The starting design is a nanobody set against a mostly helical surface of a peptidoglycan-binding protein from Nonomuraea.

Target sequence: MGLFSSKKKSDPAPPPPVRRDKVQAALKLGMTWYGGDPDGDDFVTNRDRYYRALKGCTRAEVDYVEDALRRHGYPP

Starting nanobody: QVQLQESGGGLVQPGGSLRLSCAASGSTSDIDFMGWYRQPPGKQREWVATIFSDGDTIYADSVKGRFAISRDNAKNTVYLQMNDLKPEDTAVYYCNAESLDSESWGQGTQVTVSS

Backbone model:
Amino acid sequence: MGLFSSKKKSDPAPPPPVRRDKVQAALKLGMTWYGGDPDGDDFVTNRDRYYRALKGCTRAEVDYVEDALRRHGYPP
Amino acid sequence: QVQLQESGGGLVQPGGSLRLSCAASGSTSDIDFMGWYRQPPGKQREWVATIFSDGDTIYADSVKGRFAISRDNAKNTVYLQMNDLKPEDTAVYYCNAESLDSESWGQGTQVTVSS
């Protein structure tokens, strides 16, 4: 049966991929925050930037970012 | 799959310099970022520096101003230039590469800073 019969996609759509630009941006912010000086002037600003970036992520993207940070020893 | 091989470790006096290399082979076009970690004697592995696919670099505060991470895409190699070395920098240094669905680690190279 040709293309017409397969247009009814009874199969679930594949899950949307993790958006690479979103996870990379969040990873940069998370590593910058965790690897920074807790007494430094930028500590709170870096924390807020990281959590704001996570709010723009899907649950799958947050899971990826947190798992990658954990593999890299963060949080300590 | 990505394979990583570190080189360039050795014994150096305080204040000296070393350059570490990490040669990557295999599926290198999928790498999102590469980095250096170190494990001091009797301590947990700790992050040192990261270079991202867009060329951005970030550093742990303990090495800022002394260490520089860089890459040569033609050679699939990442470098760690370590200057003004201190005894606290003594560790096994590991190269790491991350993609969305996998990570790879090298076997490590020993750096010893001792007078």

Residues are numbered sequentially along each chain, not by an antibody scheme. The binder's CDR1 loop meets target R20, L27 and H72, CDR2 lies along target Q24, K28 and M31, and CDR3 reaches target V18, Y64 and R71. Framework residues Y37 and W47 join in. All structures and outcomes here come from computational prediction, not measurement.

Q: Binder F52 rests against target Q24 and K28, and binder D56 forms a salt bridge with that lysine. How do F52Y and D56T fare together?

A: The pair ranks lower than the start, and the binder cannot be placed reliably. Losing a charge beside the lysine may matter, as may the added ring hydroxyl.

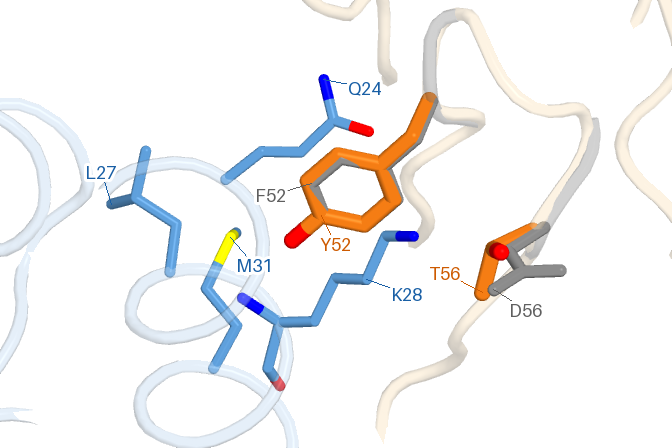
F52Y and D56T on the earlier pose near target Q24 and K28, with old side chains gray, new ones orange and target residues blue. Only one of the repeated predictions is pictured each time, with dashes for its possible hydrogen bonds; the text follows the consensus of the predictions, so the two can differ.

Q: Binder F52 contacts target Q24 and K28, while binder S53 hydrogen-bonds to that glutamine. What follows from F52D with S53Y?

A: The modelled interaction gets weaker, with no dependable pose. Either the missing ring or crowding by the tyrosine could be responsible.

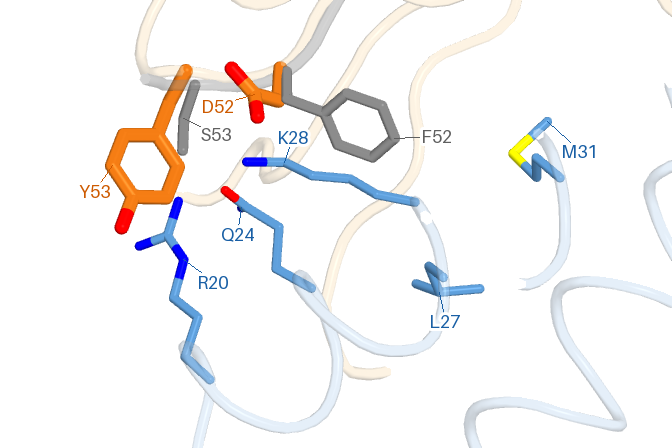
F52D and S53Y on the earlier pose, near target R20, Q24 and K28.

Q: What does D56N do alone, at a position paired with target K28?

A: It underperforms in silico, and its placement is uncertain. Asparagine keeps roughly the same shape, which suggests that the negative charge matters.

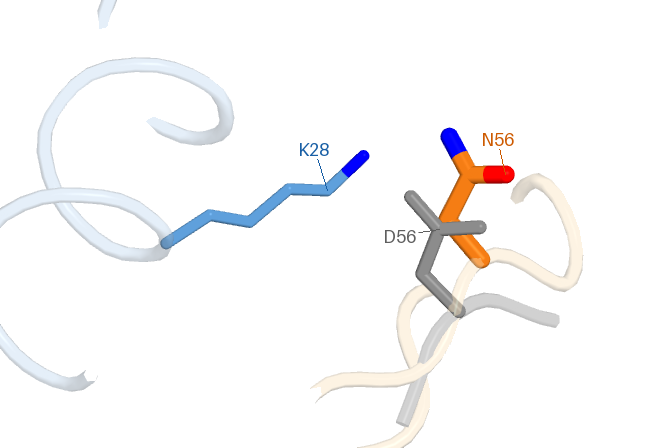
D56N beside target K28.

Q: Binder F52 lies against target Q24 and K28; binder E98 pairs with target R71 and touches H72. What about F52W plus E98L?

A: This variant comes out behind in the prediction, again without a trustworthy pose. A bulkier ring and a lost charge are both plausible causes.

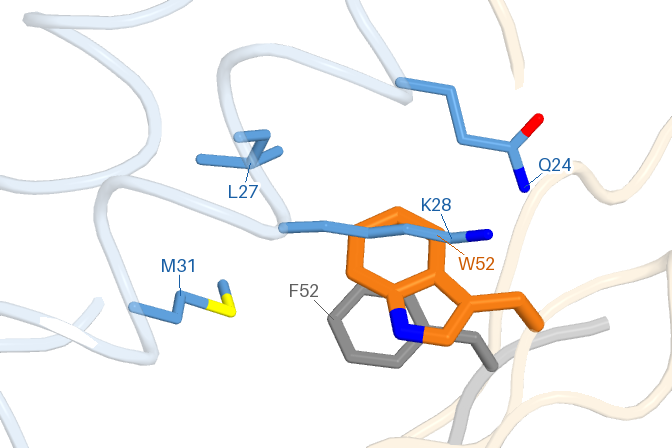
F52W among target Q24, L27, K28 and M31.

Q: Binder D32 makes a salt bridge with target R20. How does D32Q compare with the start?

A: It ranks higher and becomes the best design so far. The glutamine lies along target R20 and hydrogen-bonds to it, while its backbone bonds to target Q24. Binder E98 also gains a bond to target Y64. Reach and hydrogen bonding seem to suit this spot better than a short acid.

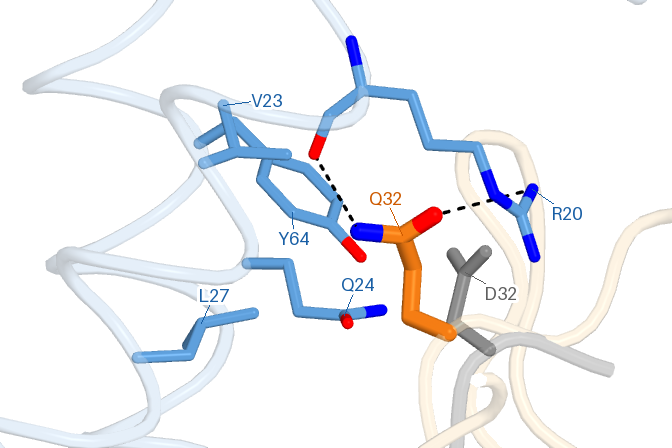
D32Q with target R20, Q24 and Y64.

Q: The backbone of binder D30 bonds to target R20, and binder I58 touches target M31. What happens with D30W and I58W?

A: The modelled interaction gets stronger, and both changes are kept. Binder W58 spans target K28 and M31, whereas W30 only grazes target F4. The pose moves, with binder Y37 switching from target H72 to the backbone of R71, and binder W47 and T50 engaging the histidine. The broader cover at 58 may help, though this round cannot separate the changes.

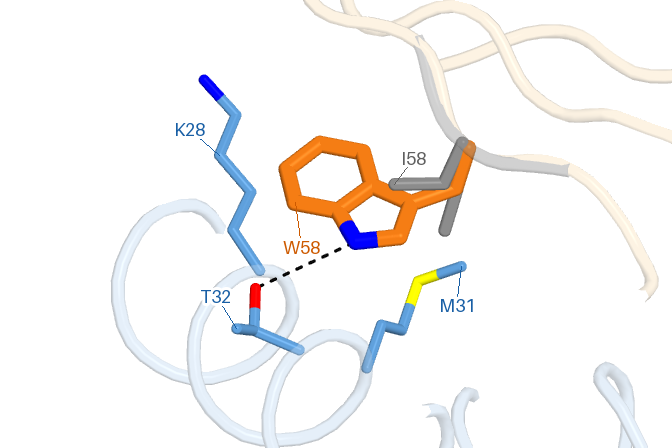
I58W near target K28, M31 and T32, with the old binder on the new pose.

Q: Binder T28 just brushes target F4, and binder M34 has no lasting target contact. Where do T28F and M34A leave the design?

A: It ranks about level, so neither is adopted. Neither new residue holds onto the target. In a shifted pose, binder F33 gains target A68 while contacts with target R20 are lost, perhaps cancelling out.

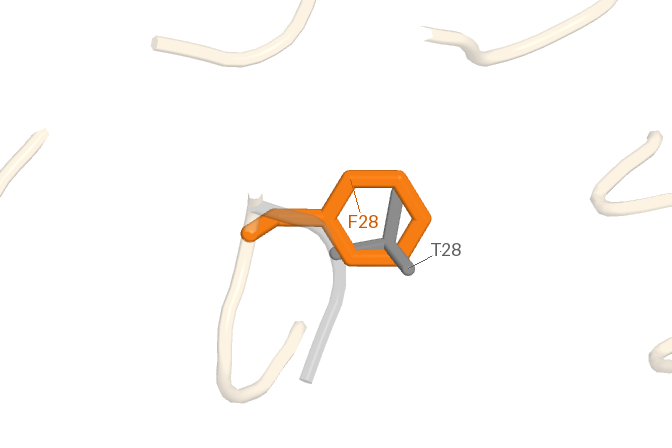
T28F with the old binder on the new pose and no target residue near enough to draw.

Q: Binder S53 now hydrogen-bonds to target R20 and Q24. What is the effect of S53N?

A: It outperforms the best design so far in silico and is carried forward. The pose adjusts, the asparagine bonds only to target Q24, and binder Q32 loses a bond to target R20. These contacts do not explain the gain.

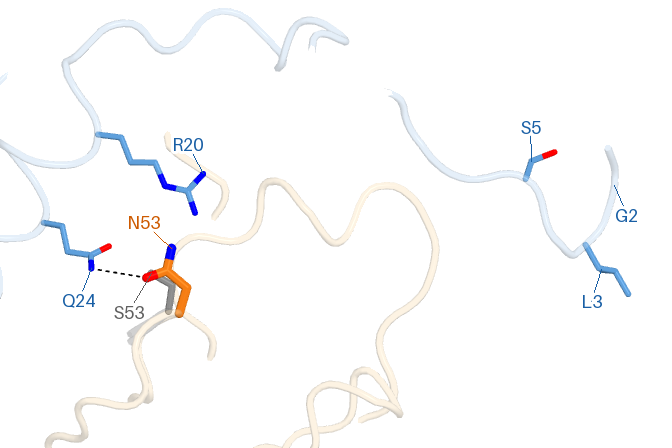
S53N with target R20 and Q24.

Q: Binder N53 bonds to target Q24, while binder D101 makes no consistent contact. How do N53S and D101E perform?

A: They rank lower. Binder S53 and Q32 regain their bonds to target R20, and E101 stays unengaged. The result fits a preference for asparagine at 53, although D101E may contribute.

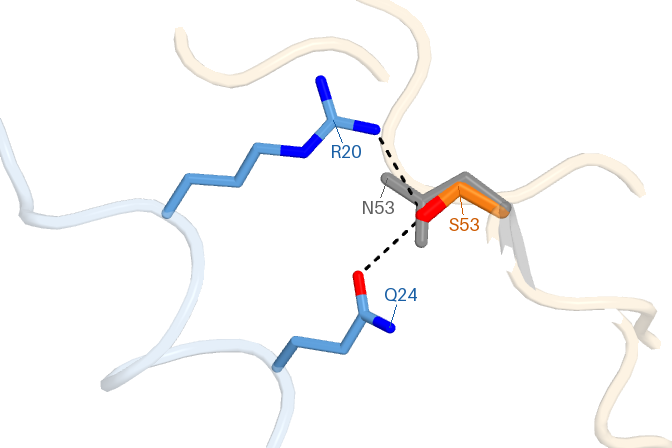
N53S near target R20 and Q24, with the old binder on the new pose.

Q: Binder S29 skims target R20, and binder D101 still has no regular partner. What comes of S29R with D101E?

A: The modelled interaction gets much weaker. The arginine forms a salt bridge with target D11 and a backbone bond to target R20, the glutamate grazes target P15, and the pose shifts. Reaching toward the target's probably flexible N-terminal stretch might disturb the fit, but neither change is isolated.

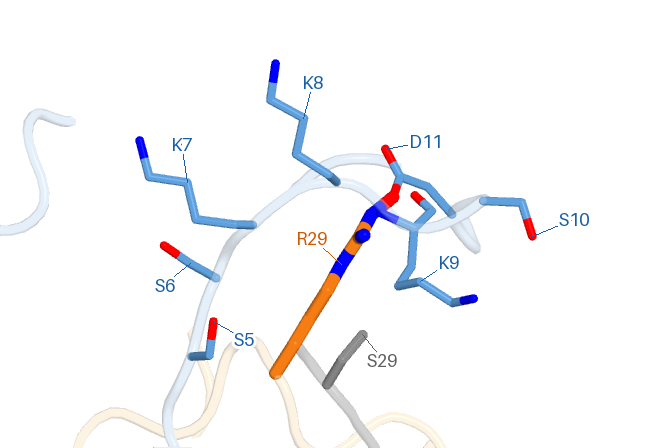
S29R beside target S5 through D11.

Q: And S29D, at that same position on the edge of target R20?

A: The ranking is essentially unchanged, and serine stays. The aspartate meets the arginine just as faintly, apparently too peripheral to profit from its charge. Binder Q32 loses a bond to that arginine's backbone.

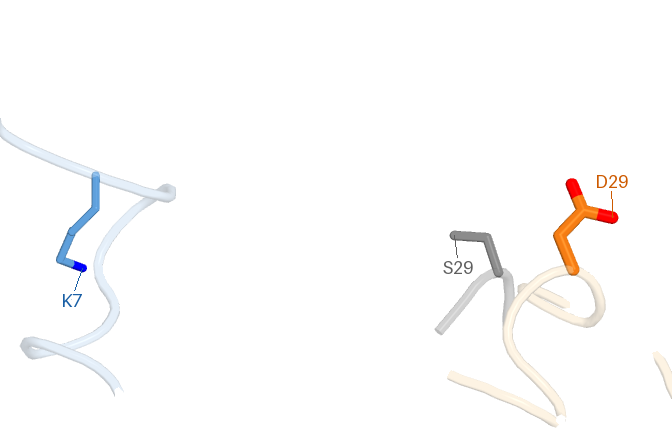
S29D with target K7.

Q: Binder D54 pairs with target K28; binder E98 pairs with target R71 and contacts Y64. What do D54Q and E98N do?

A: They underperform in silico. The glutamine hydrogen-bonds to target K28 and the asparagine keeps target Y64, but both salt bridges disappear, the likely cost.

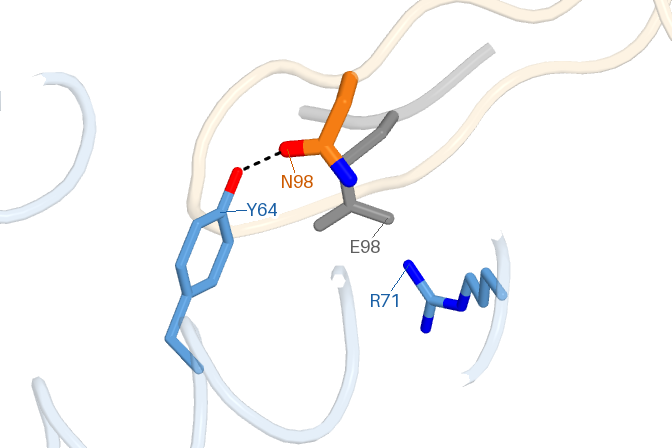
E98N with target Y64 and R71.

Q: How does D54Q fare by itself, replacing that partner of target K28?

A: It comes out far behind in the prediction. A hydrogen bond replaces the salt bridge, binder F52 loses target M31, and binder I31 and Q32 lose bonds to target R20. Charge at 54 appears important. The contacts leave unclear why the drop is smaller alongside E98N.

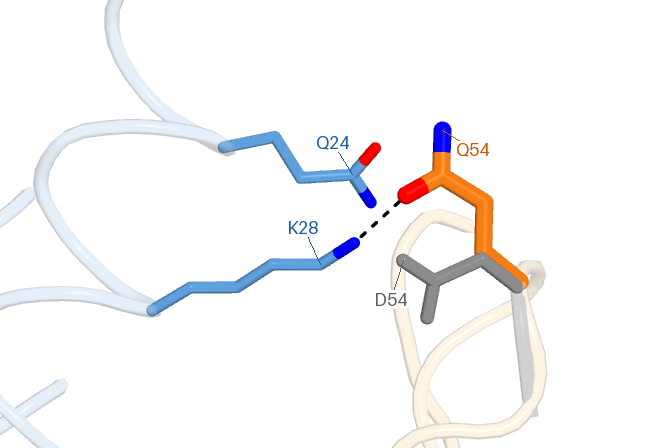
D54Q near target Q24 and K28, with the old binder on the new pose.

Q: Binder F33 sits against target L27 and H72, and binder D54 pairs with target K28. What results from F33L plus D54N?

A: The design ranks far lower. In a shifted pose, the leucine scarcely reaches target L27 and Y64, and the asparagine offers the lysine only a hydrogen bond. Lost packing and lost charge could both contribute.

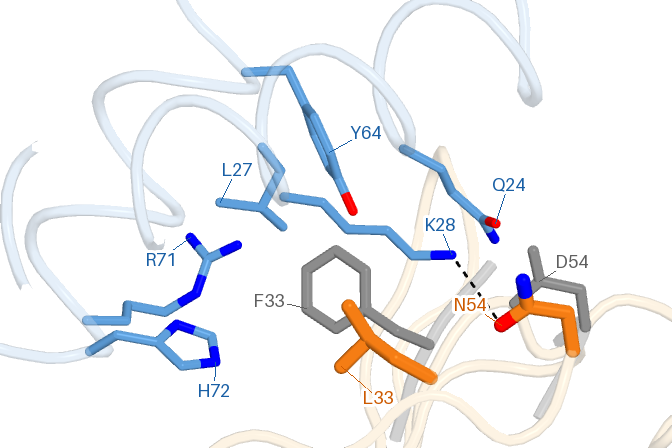
F33L and D54N with target L27, K28, Y64 and H72.

Q: What if F33I alone replaces the ring lying against target L27 and H72?

A: It underperforms by a wide margin in silico. The isoleucine only brushes target L27 and Y64, and binder Y37, W47 and E98 lose contacts too. A smaller aliphatic side chain probably cannot fill the ring's space.

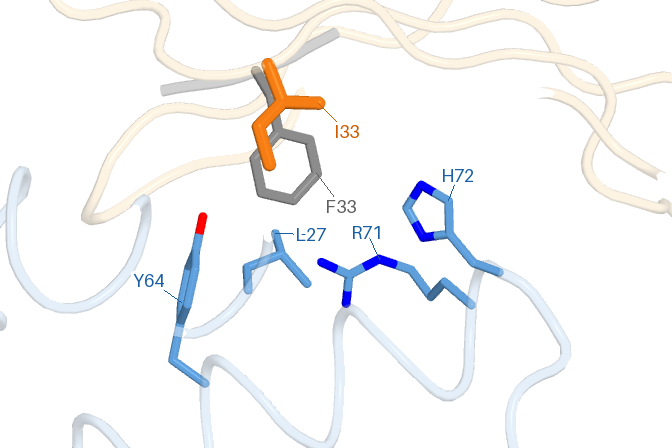
F33I among target L27, Y64, R71 and H72.

Q: Binder L100 nestles against target V18, R20 and Y64. How does L100E turn out?

A: The modelled interaction weakens. The glutamate keeps only a faint contact with target R20, suggesting that this patch favors nonpolar bulk despite the arginine's charge.

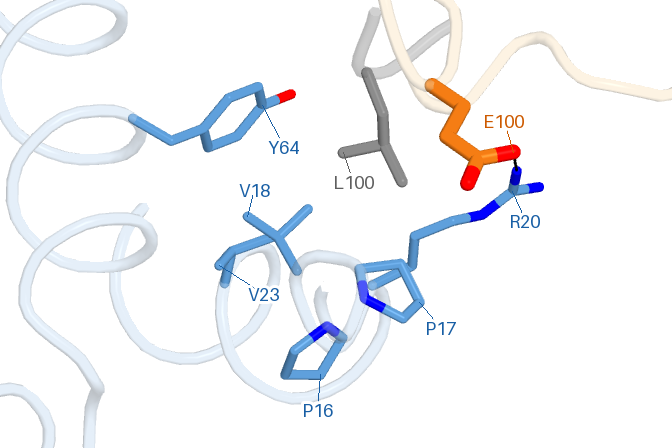
L100E near target V18, R20 and Y64.

Q: Binder W58 covers target K28 and M31, and binder L100 meets target V18, R20 and Y64. What about W58F with L100I?

A: The pair comes out ahead in the prediction and is retained. Both positions keep their partners, while binder W30 settles against target R20 and binder I31 loses its backbone bond there. A subtly better fit is possible, but neither change can be credited alone.

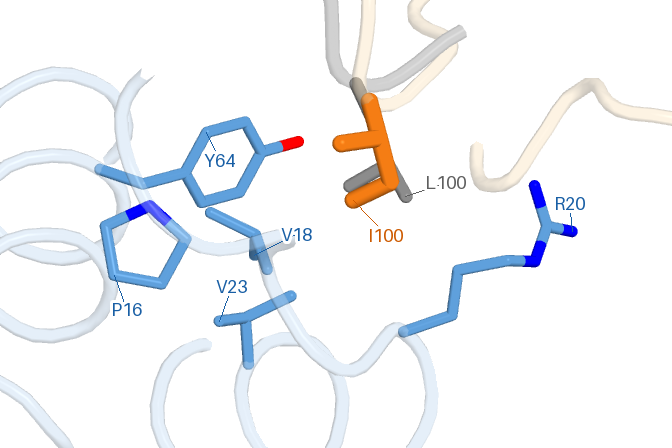
L100I near target V18, R20 and Y64.

Q: Binder F58 lies across target K28 and M31, and binder Y59 lightly contacts target Y74. Where do F58I and Y59W rank?

A: They rank much lower. The isoleucine keeps only target M31, the tryptophan finds no stable partner, and as the pose moves, binder Y37 and W47 lose target R71 and H72 respectively. This fits a preference for a ring at 58, though Y59W may share the blame.

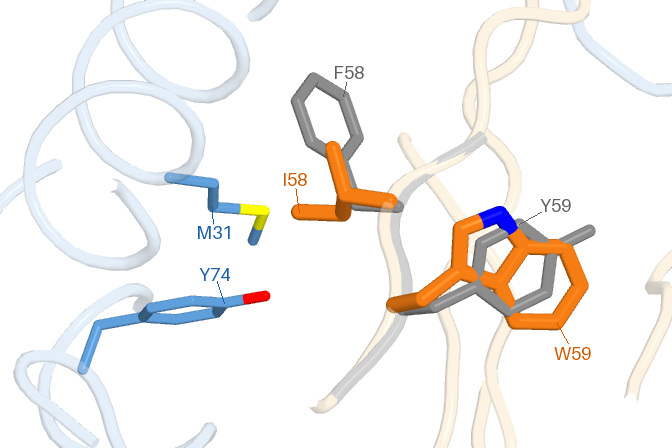
F58I and Y59W near target M31 and Y74, with the old binder on the new pose.

The best design overall carries D30W, D32Q, S53N, I58F and L100I. It ranks far higher than the start, and its interface is predicted with confidence.

Final nanobody: QVQLQESGGGLVQPGGSLRLSCAASGSTSWIQFMGWYRQPPGKQREWVATIFNDGDTFYADSVKGRFAISRDNAKNTVYLQMNDLKPEDTAVYYCNAESIDSESWGQGTQVTVSS

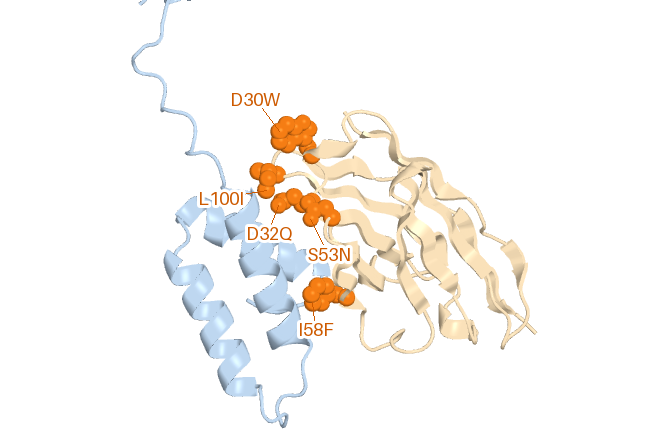
The final complex, with the target pale blue, the binder pale orange and changed side chains as orange spheres.

Against this target, the predictions favor a binder that surrounds target K28 with acids and rings: aspartates at 54 and 56, phenylalanine at 52, and an aromatic at 58 that also covers target M31. They favor phenylalanine at binder 33 against target L27 and H72, and a branched nonpolar residue at binder 100 against target V18, R20 and Y64. Near target R20 and Q24, the binder's neutral amides Q32 and N53 do well. The final model also lays binder W30 on target R20, pairs binder E98 and E103 with target R71, and uses binder Y37, W47 and T50 around target R71 and H72. Evidence for binder 30, 52, 58 and 98 comes only from combined changes, and 37, 47, 50 and 103 are untested.

The predictions discourage neutralizing binder 54 or 56, swapping the ring at 33 for a smaller aliphatic group, or placing an acid at 100. Changes at loosely engaged binder positions such as 28, 29, 59 and 101 show no computed benefit in the variants tried, even when a new salt bridge appears.